# A nanobody against a bacterial Sel1 repeat protein

The starting design is a nanobody that lies across the helices of its target, a bacterial Sel1 repeat family protein.

Target: MILADYIAGEEANQRGDRQTAFQEFYAAAQKGDGRAYGKLGSMYLYGLGTKKDYHQAYIWFHMGYLTGERESERFRDAASSMMNRKEYLKAVDAAEIQRVKLNLGTEPPQQMPPKPNR

Starting nanobody: QVKLEESGGGSVQTGGSLRLTCAASGRTSSTNMMGWFRQAPGKEREFVSGILWFTGLVGYADSVKGRFTISRDNAKNTVDLQMNSLKPEDTAIYYCAALEALARAEDPDSYDYWGQGTQVTVSS

Structure prediction before any mutation:
């Protein structure tokens, strides 16, 4: 299930098996496991377990951003800076398609307050 | 300004283990990667292992894959390198390094900050 894919990806990552890590994080992300979005984006950005692909990196960092991962916004913008205008506009369109597939909102959720423990 | 301080080096026999720790003071959200490099006498500094701070994704040089494990502790701002099944060819000065730019993780010229290094010696 979702737990098995993401956990298998983390285990593969810890042992340095980048190809397996990519496959498992990709599967988790396609199933809507938000923990995998930023990881998948980074794997595309740096070519870890897959070919470097700024178009795909943009898409998955944008998904991470929409789940509230602030760092994903910064890395999404870095990926966009590596593309020309035509490539960027295609990535924006593809990200919207992916957002709809994953049933994500159009903006990140509000910052959650710290849990009270005082 | 990031300052890096290595610890945990020493001497062990072939097959032994050591754990290196890199303490990073002054680390900010702009630090994208931390890693370990090593330099044996008469050789160029080479990449050993790295970790992307944001995602925890790791990489290893082929020569250490399966034997070394890199990990991080966000609360302590430390990165550890667990070195198992050590061989004489692992003998080197090990350096911790930090990278703030989005650049190649295996290129030592891309790293912005370096520790002083810690000696690891593996005897036959």
């Amino acid at each position: 299930m979702i737990l098995a894919d993401y956990i298998a990806g983390e285990e593969a990552n810890q042992r340095g098996d980048r190809q397996t890590a990519f496959q498992e994080f990709y599967a988790a992300a396609q199933k809507g496991d938000g923990r995998a979005y930023g990881k998948l984006g980074s794997m595309y950005l740096y070519g870890l377990g897959t070919k470097k692909d700024y178009h795909q990196a943009y898409i998955w960092f944008h998904m991470g951003y929409l789940t509230g991962e602030r760092e994903s916004e910064r890395f999404r913008d870095a990926a966009s800076s590596m593309m020309n205008r035509k490539e960027y506009l295609k990535a924006v369109d593809a990200a919207e398609i992916q957002r709809v597939k994953l049933n994500l909102g159009t903006e990140p959720p509000q910052q959650m307050p710290p849990k009270p423990n005082r | 300004q990031v300052k890096l301080e290595e610890s945990g080096g020493g001497s062990v026999q072939t097959g032994g283990s050591l754990r290196l720790t890199c303490a990073a003071s002054g680390r900010t959200s702009s630090t994208n990667m931390m890693g370990w490099f090593r330099q044996a006498p008469g050789k160029e500094r080479e990449f050993v292992s790295g970790i992307l701070w944001f995602t925890g994704l790791v990489g290893y040089a082929d020569s250490v894959k399966g034997r070394f494990t890199i990990s991080r502790d966000n609360a302590k701002n430390t990165v550890d390198l667990q070195m198992n099944s050590l061989k004489p060819e692992d003998t080197a000065i090990y350096y911790c390094a930090a990278l703030e730019a989005l650049a190649r993780a295996e290129d030592p010229d891309s790293y912005d900050y370096w520790g002083q290094g810690t000696q690891v010696t593996v005897s036959s």

Numbering is sequential along each chain, not an antibody scheme. Structures and effects on binding are all computed, not measured.

CDR2 supplies most contacts. Its F54 nestles against target E69, E71, S72 and F75, L57 lies on target F25, K39 and M43, and its backbone hydrogen-bonds to target N13 and K39. CDR1 reaches target R74 and F75, and CDR3 meets target F75 and A78. Each step modifies the baseline, the best design so far.

## The CDR2 loop

Is binding preserved in the L52F variant? Prediction: preserved and improved. Leucine rests on target Y46, while phenylalanine also reaches target L48, plausibly covering more nonpolar surface. L52F enters the baseline.

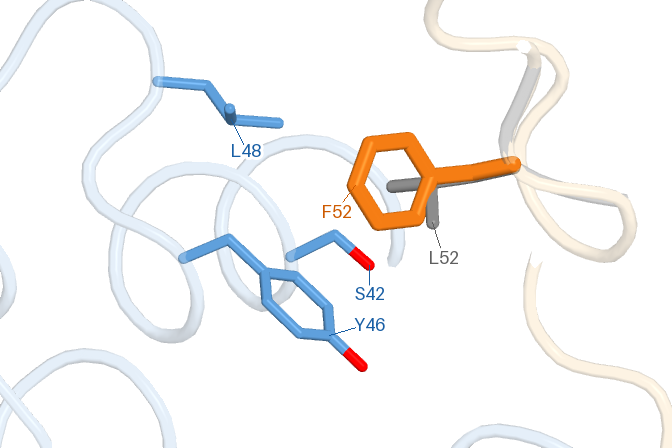
L52F beside target S42, Y46 and L48, with the old side chain gray, the new one orange and target residues blue. Only one of the repeated predictions is pictured each time, with dashes for its possible hydrogen bonds; some don't hold up in repeat predictions, and the text doesn't count them.

Does W53R impair binding? Prediction: yes, it does. Neither side chain keeps a steady hold on the target, so contacts offer no explanation. Tryptophan may support the loop's shape.

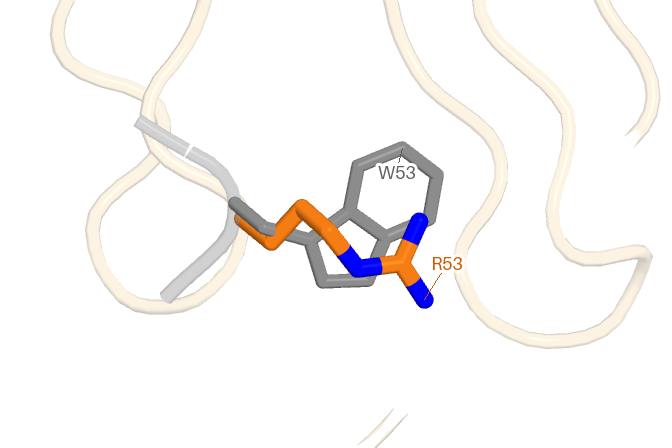
W53R, with no target residue near enough to draw.

Would we regret ordering F54A? Prediction: probably, since binding gets much worse. Phenylalanine touches four target residues, F75 among them, whereas the alanine variant cannot be placed reliably. The ring likely anchors the loop in a way a methyl group cannot.

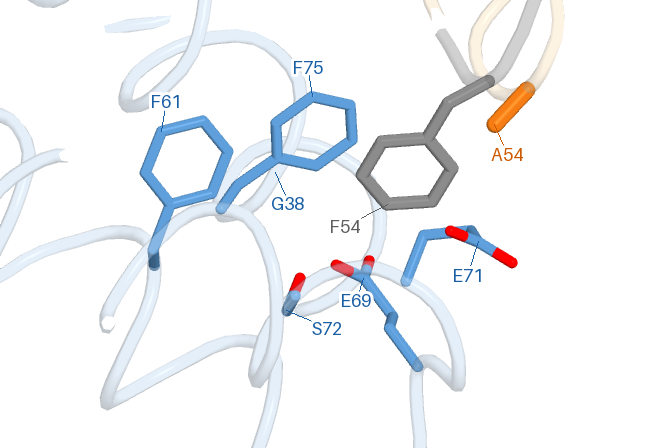
F54A with target G38, F61, E69, E71, S72 and F75.

## Around target R74 and F75

Is binding gained or reduced with S29Y, N32V and L102V together? Prediction: reduced. Position 29 loses its backbone hydrogen bond to target R74, and positions 32 and 102 lose theirs to target Y46. V102 adds packing on target L45 and Y46, and binder E100 bonds to target R74, apparently without compensating. No single replacement can be blamed.

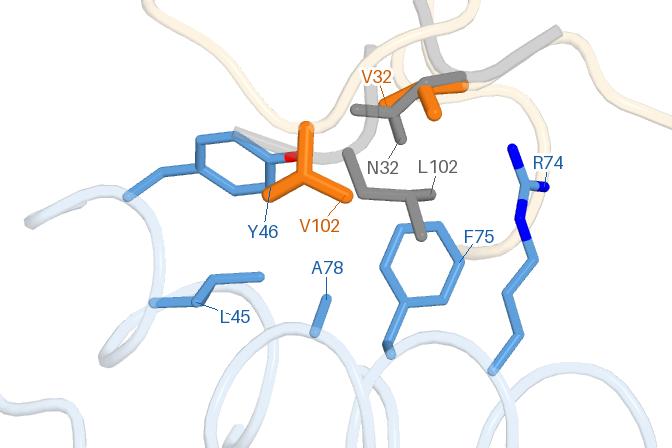
L102V and N32V with target L45, Y46, R74, F75 and A78.

Does binding survive S30Q, F54I and L102F? Prediction: it is greatly reduced. Position 30 only grazes target R74 either way. I54 keeps target E71 and F75 but loses E69 and S72, while F102 shifts from target F75 and A78 toward L45 and Y46. Thinner packing around that target phenylalanine may be the cost.

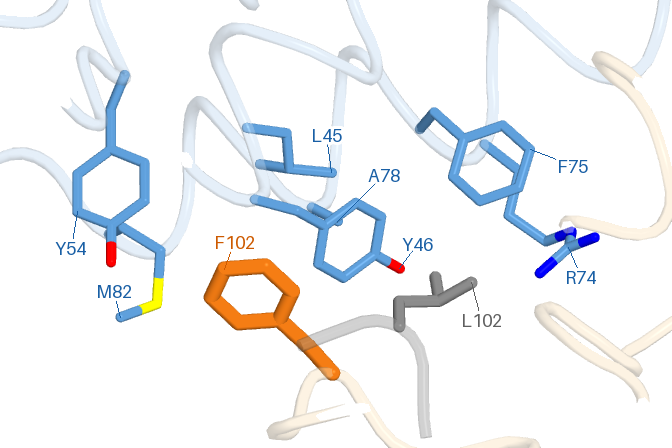
L102F with target L45, Y46, Y54, R74, F75, A78 and M82.

## Around target Y46 and L48

Do F52L, R104W and A105S impair binding? Prediction: no, they improve it greatly. Position 52 returns to leucine, giving up target L48, and position 105 still has no steady contact. Where arginine had no lasting partner, W104 lies against target R18, Y46 and L48. Its broad ring suits an arginine's flat face and nonpolar neighbors, making it the likeliest contributor, though this step does not isolate it. All three replacements enter the baseline.

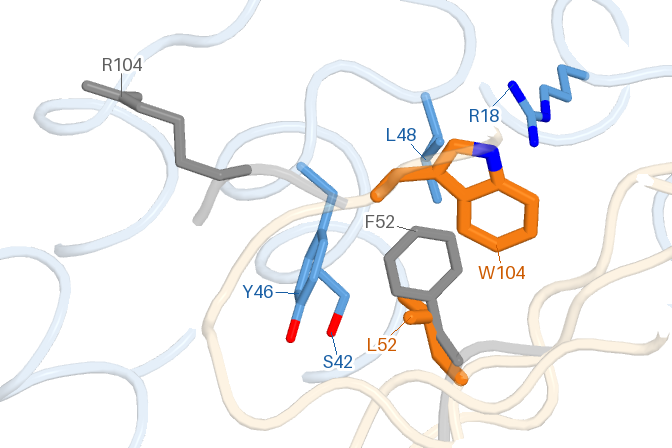
R104W and F52L with target R18, S42, Y46 and L48, the old binder laid onto the new pose.

Would we regret ordering W104F? Prediction: probably, as binding gets worse. Phenylalanine touches the same three target residues, so the contacts do not explain the loss. An aromatic ring alone seems insufficient.

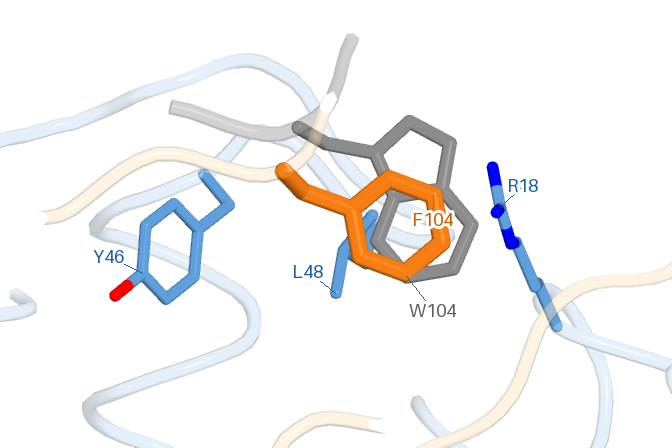
W104F with target R18, Y46 and L48.

## Beside target N13 and R18

Is binding gained or reduced with V58N in CDR2? Prediction: sharply reduced. Both residues press against target N13 and bond to it through the backbone, while neighboring L57 trades target S42 for K39. These small differences hardly explain the drop. Valine's branched, nonpolar side chain may hold the strand in better shape.

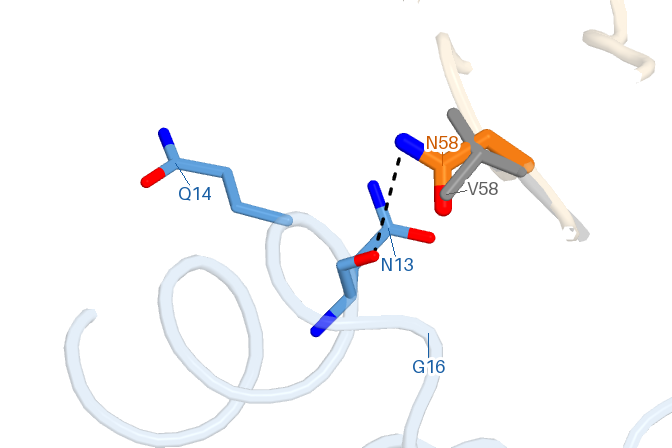
V58N with target N13, Q14 and G16.

Is binding preserved with G59Y? Prediction: no, it is reduced. Tyrosine leans on target R18, which glycine only brushes, but binder L57 loses target S42 and L48. The added bulk may displace its neighbors.

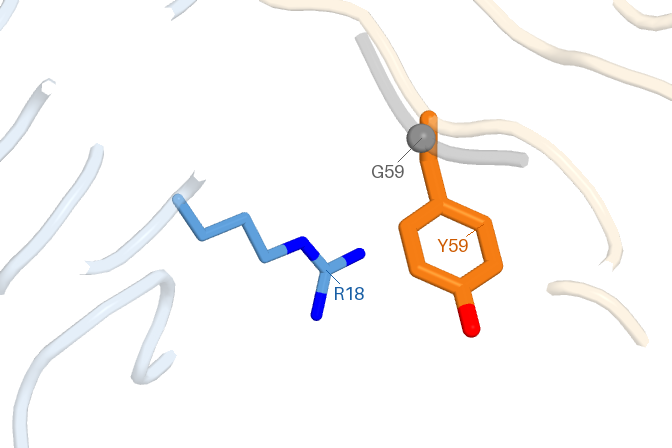
G59Y with target R18.

## Across the three loops

Do S29P, N32E and L57S impair binding? Prediction: yes, binding suffers. P29 still bonds to target R74, through its backbone, but E32 loses the hydrogen bond to target Y46. L57 sits on target S42, M43 and L48, whereas serine only skims target N13 and L48. Uncovering that largely nonpolar patch is one plausible cause.

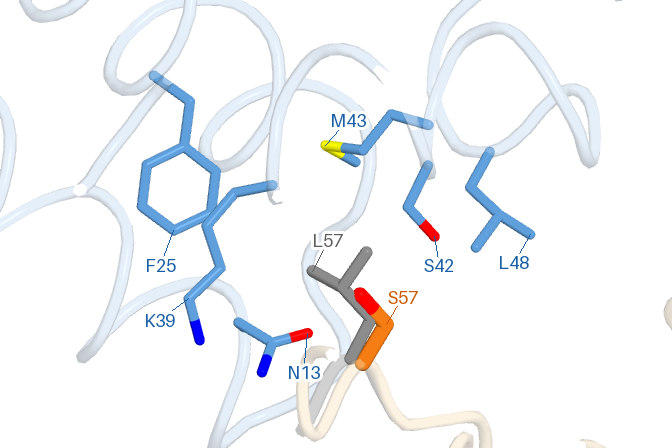
L57S with target N13, F25, K39, S42, M43 and L48.

Would we regret ordering S29P, V58T and W104S? Prediction: probably, because binding weakens. T58 adds hydrogen bonds to target N13 and R18, but P29 loses the bond to target R74, and S104 keeps only Y46 of tryptophan's three target partners. The new polar contacts apparently fail to offset the losses.

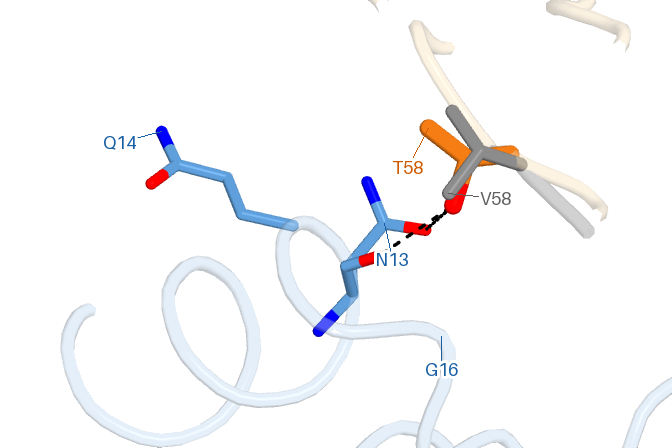
V58T with target N13, Q14 and G16.

Is binding gained or reduced with V58R, A101L and L102K? Prediction: greatly reduced. R58 keeps target N13 and adds Q14, and L101 newly meets target F75. K102 leaves that ring and hardly reaches target Y46. Two added positive charges may suit this arginine- and lysine-bearing surface poorly, but their effects are not separated.

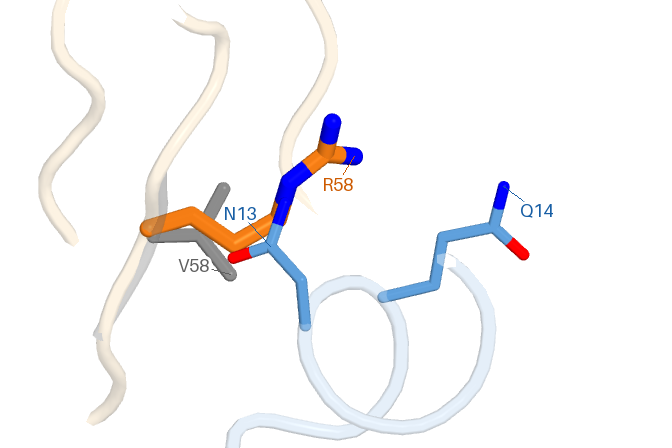
V58R with target N13 and Q14.

Is binding preserved in the W104M variant? Prediction: yes, essentially preserved, and the baseline stays. Methionine keeps target Y46 and L48 without R18. Binder L57 loses target S42 and L48, while S29 and L102 gain backbone bonds to target R74 and Y46, respectively. A flexible nonpolar chain may adapt here better than phenylalanine's rigid ring.

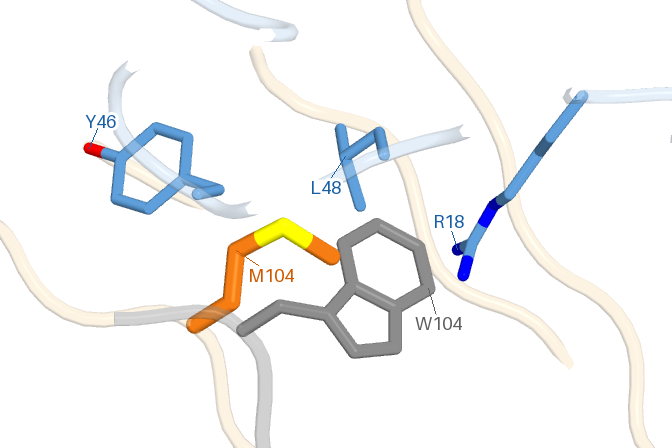
W104M with target R18, Y46 and L48.

Do F54L, L57H and A103L impair binding? Prediction: yes, severely. The baseline's F54 and L57 both pack against the target, while A103 only brushes target Y46. The variant has no dependable pose, so its contacts cannot be read. Altering two CDR2 packing residues at once may remove too much support.

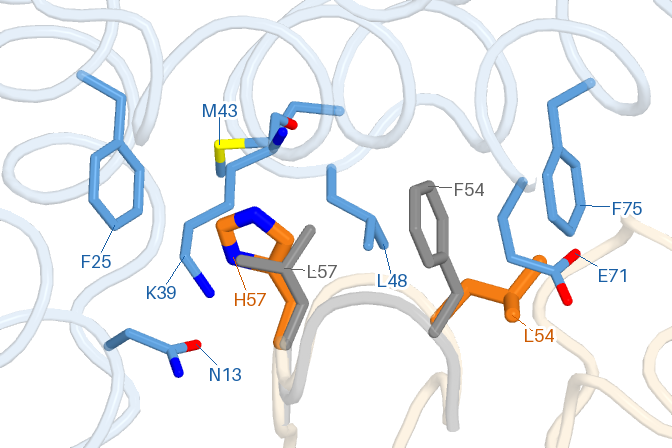
L57H and F54L with target N13, F25, K39, M43, L48, E71 and F75, the variant laid onto the earlier design's pose.

Would we regret ordering L57F, L102I and A103L? Prediction: probably, since binding gets far worse. F57 adds target N13, F25 and K39 to leucine's partners, I102 adds target L45 and Y46, and L103 grazes target Y46 and K52. Broader contact leaves this result unexplained, although crowding is possible.

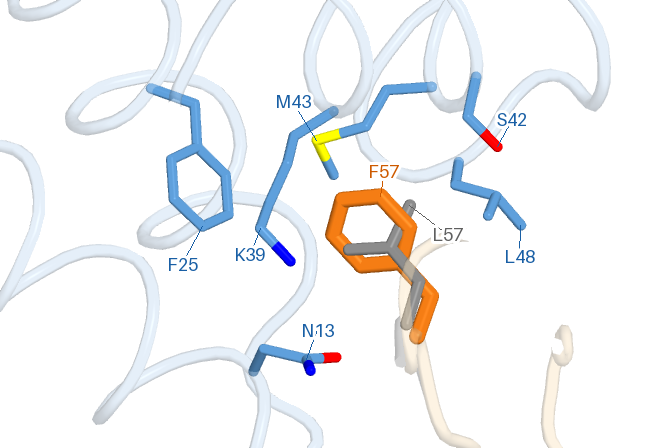
L57F with target N13, F25, K39, S42, M43 and L48.

## The whole interface

The best design comes from the F52L, R104W and A105S step and differs from the start only by R104W and A105S. It is predicted to bind far better, in a confidently modelled pose.

Final nanobody: QVKLEESGGGSVQTGGSLRLTCAASGRTSSTNMMGWFRQAPGKEREFVSGILWFTGLVGYADSVKGRFTISRDNAKNTVDLQMNSLKPEDTAIYYCAALEALAWSEDPDSYDYWGQGTQVTVSS

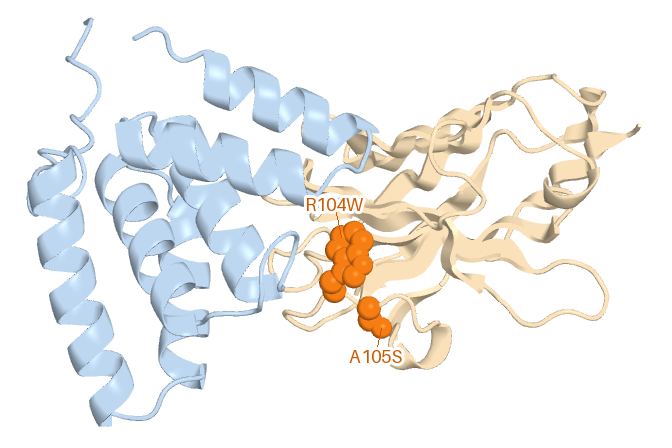
The final complex, target pale blue and binder pale orange, with side chains that differ from the start as orange spheres.

The predictions favor phenylalanine at binder position 54, against target E69, E71, S72 and F75, and tryptophan or methionine at 104, over target Y46 and L48. They favor valine at 58, where the backbone bonds to target N13, with W53 and G59 left intact. Leucines at 57 and 102 suit the nonpolar patches at target M43 and F75, and S29 and N32 supply hydrogen bonds to target R74 and Y46, though these four positions change only in combinations.

The predictions disfavor shrinking F54, phenylalanine at 104, asparagine at 58 and tyrosine at 59. Extra contacts alone are a poor guide, since several variants gain them and are still expected to bind less well.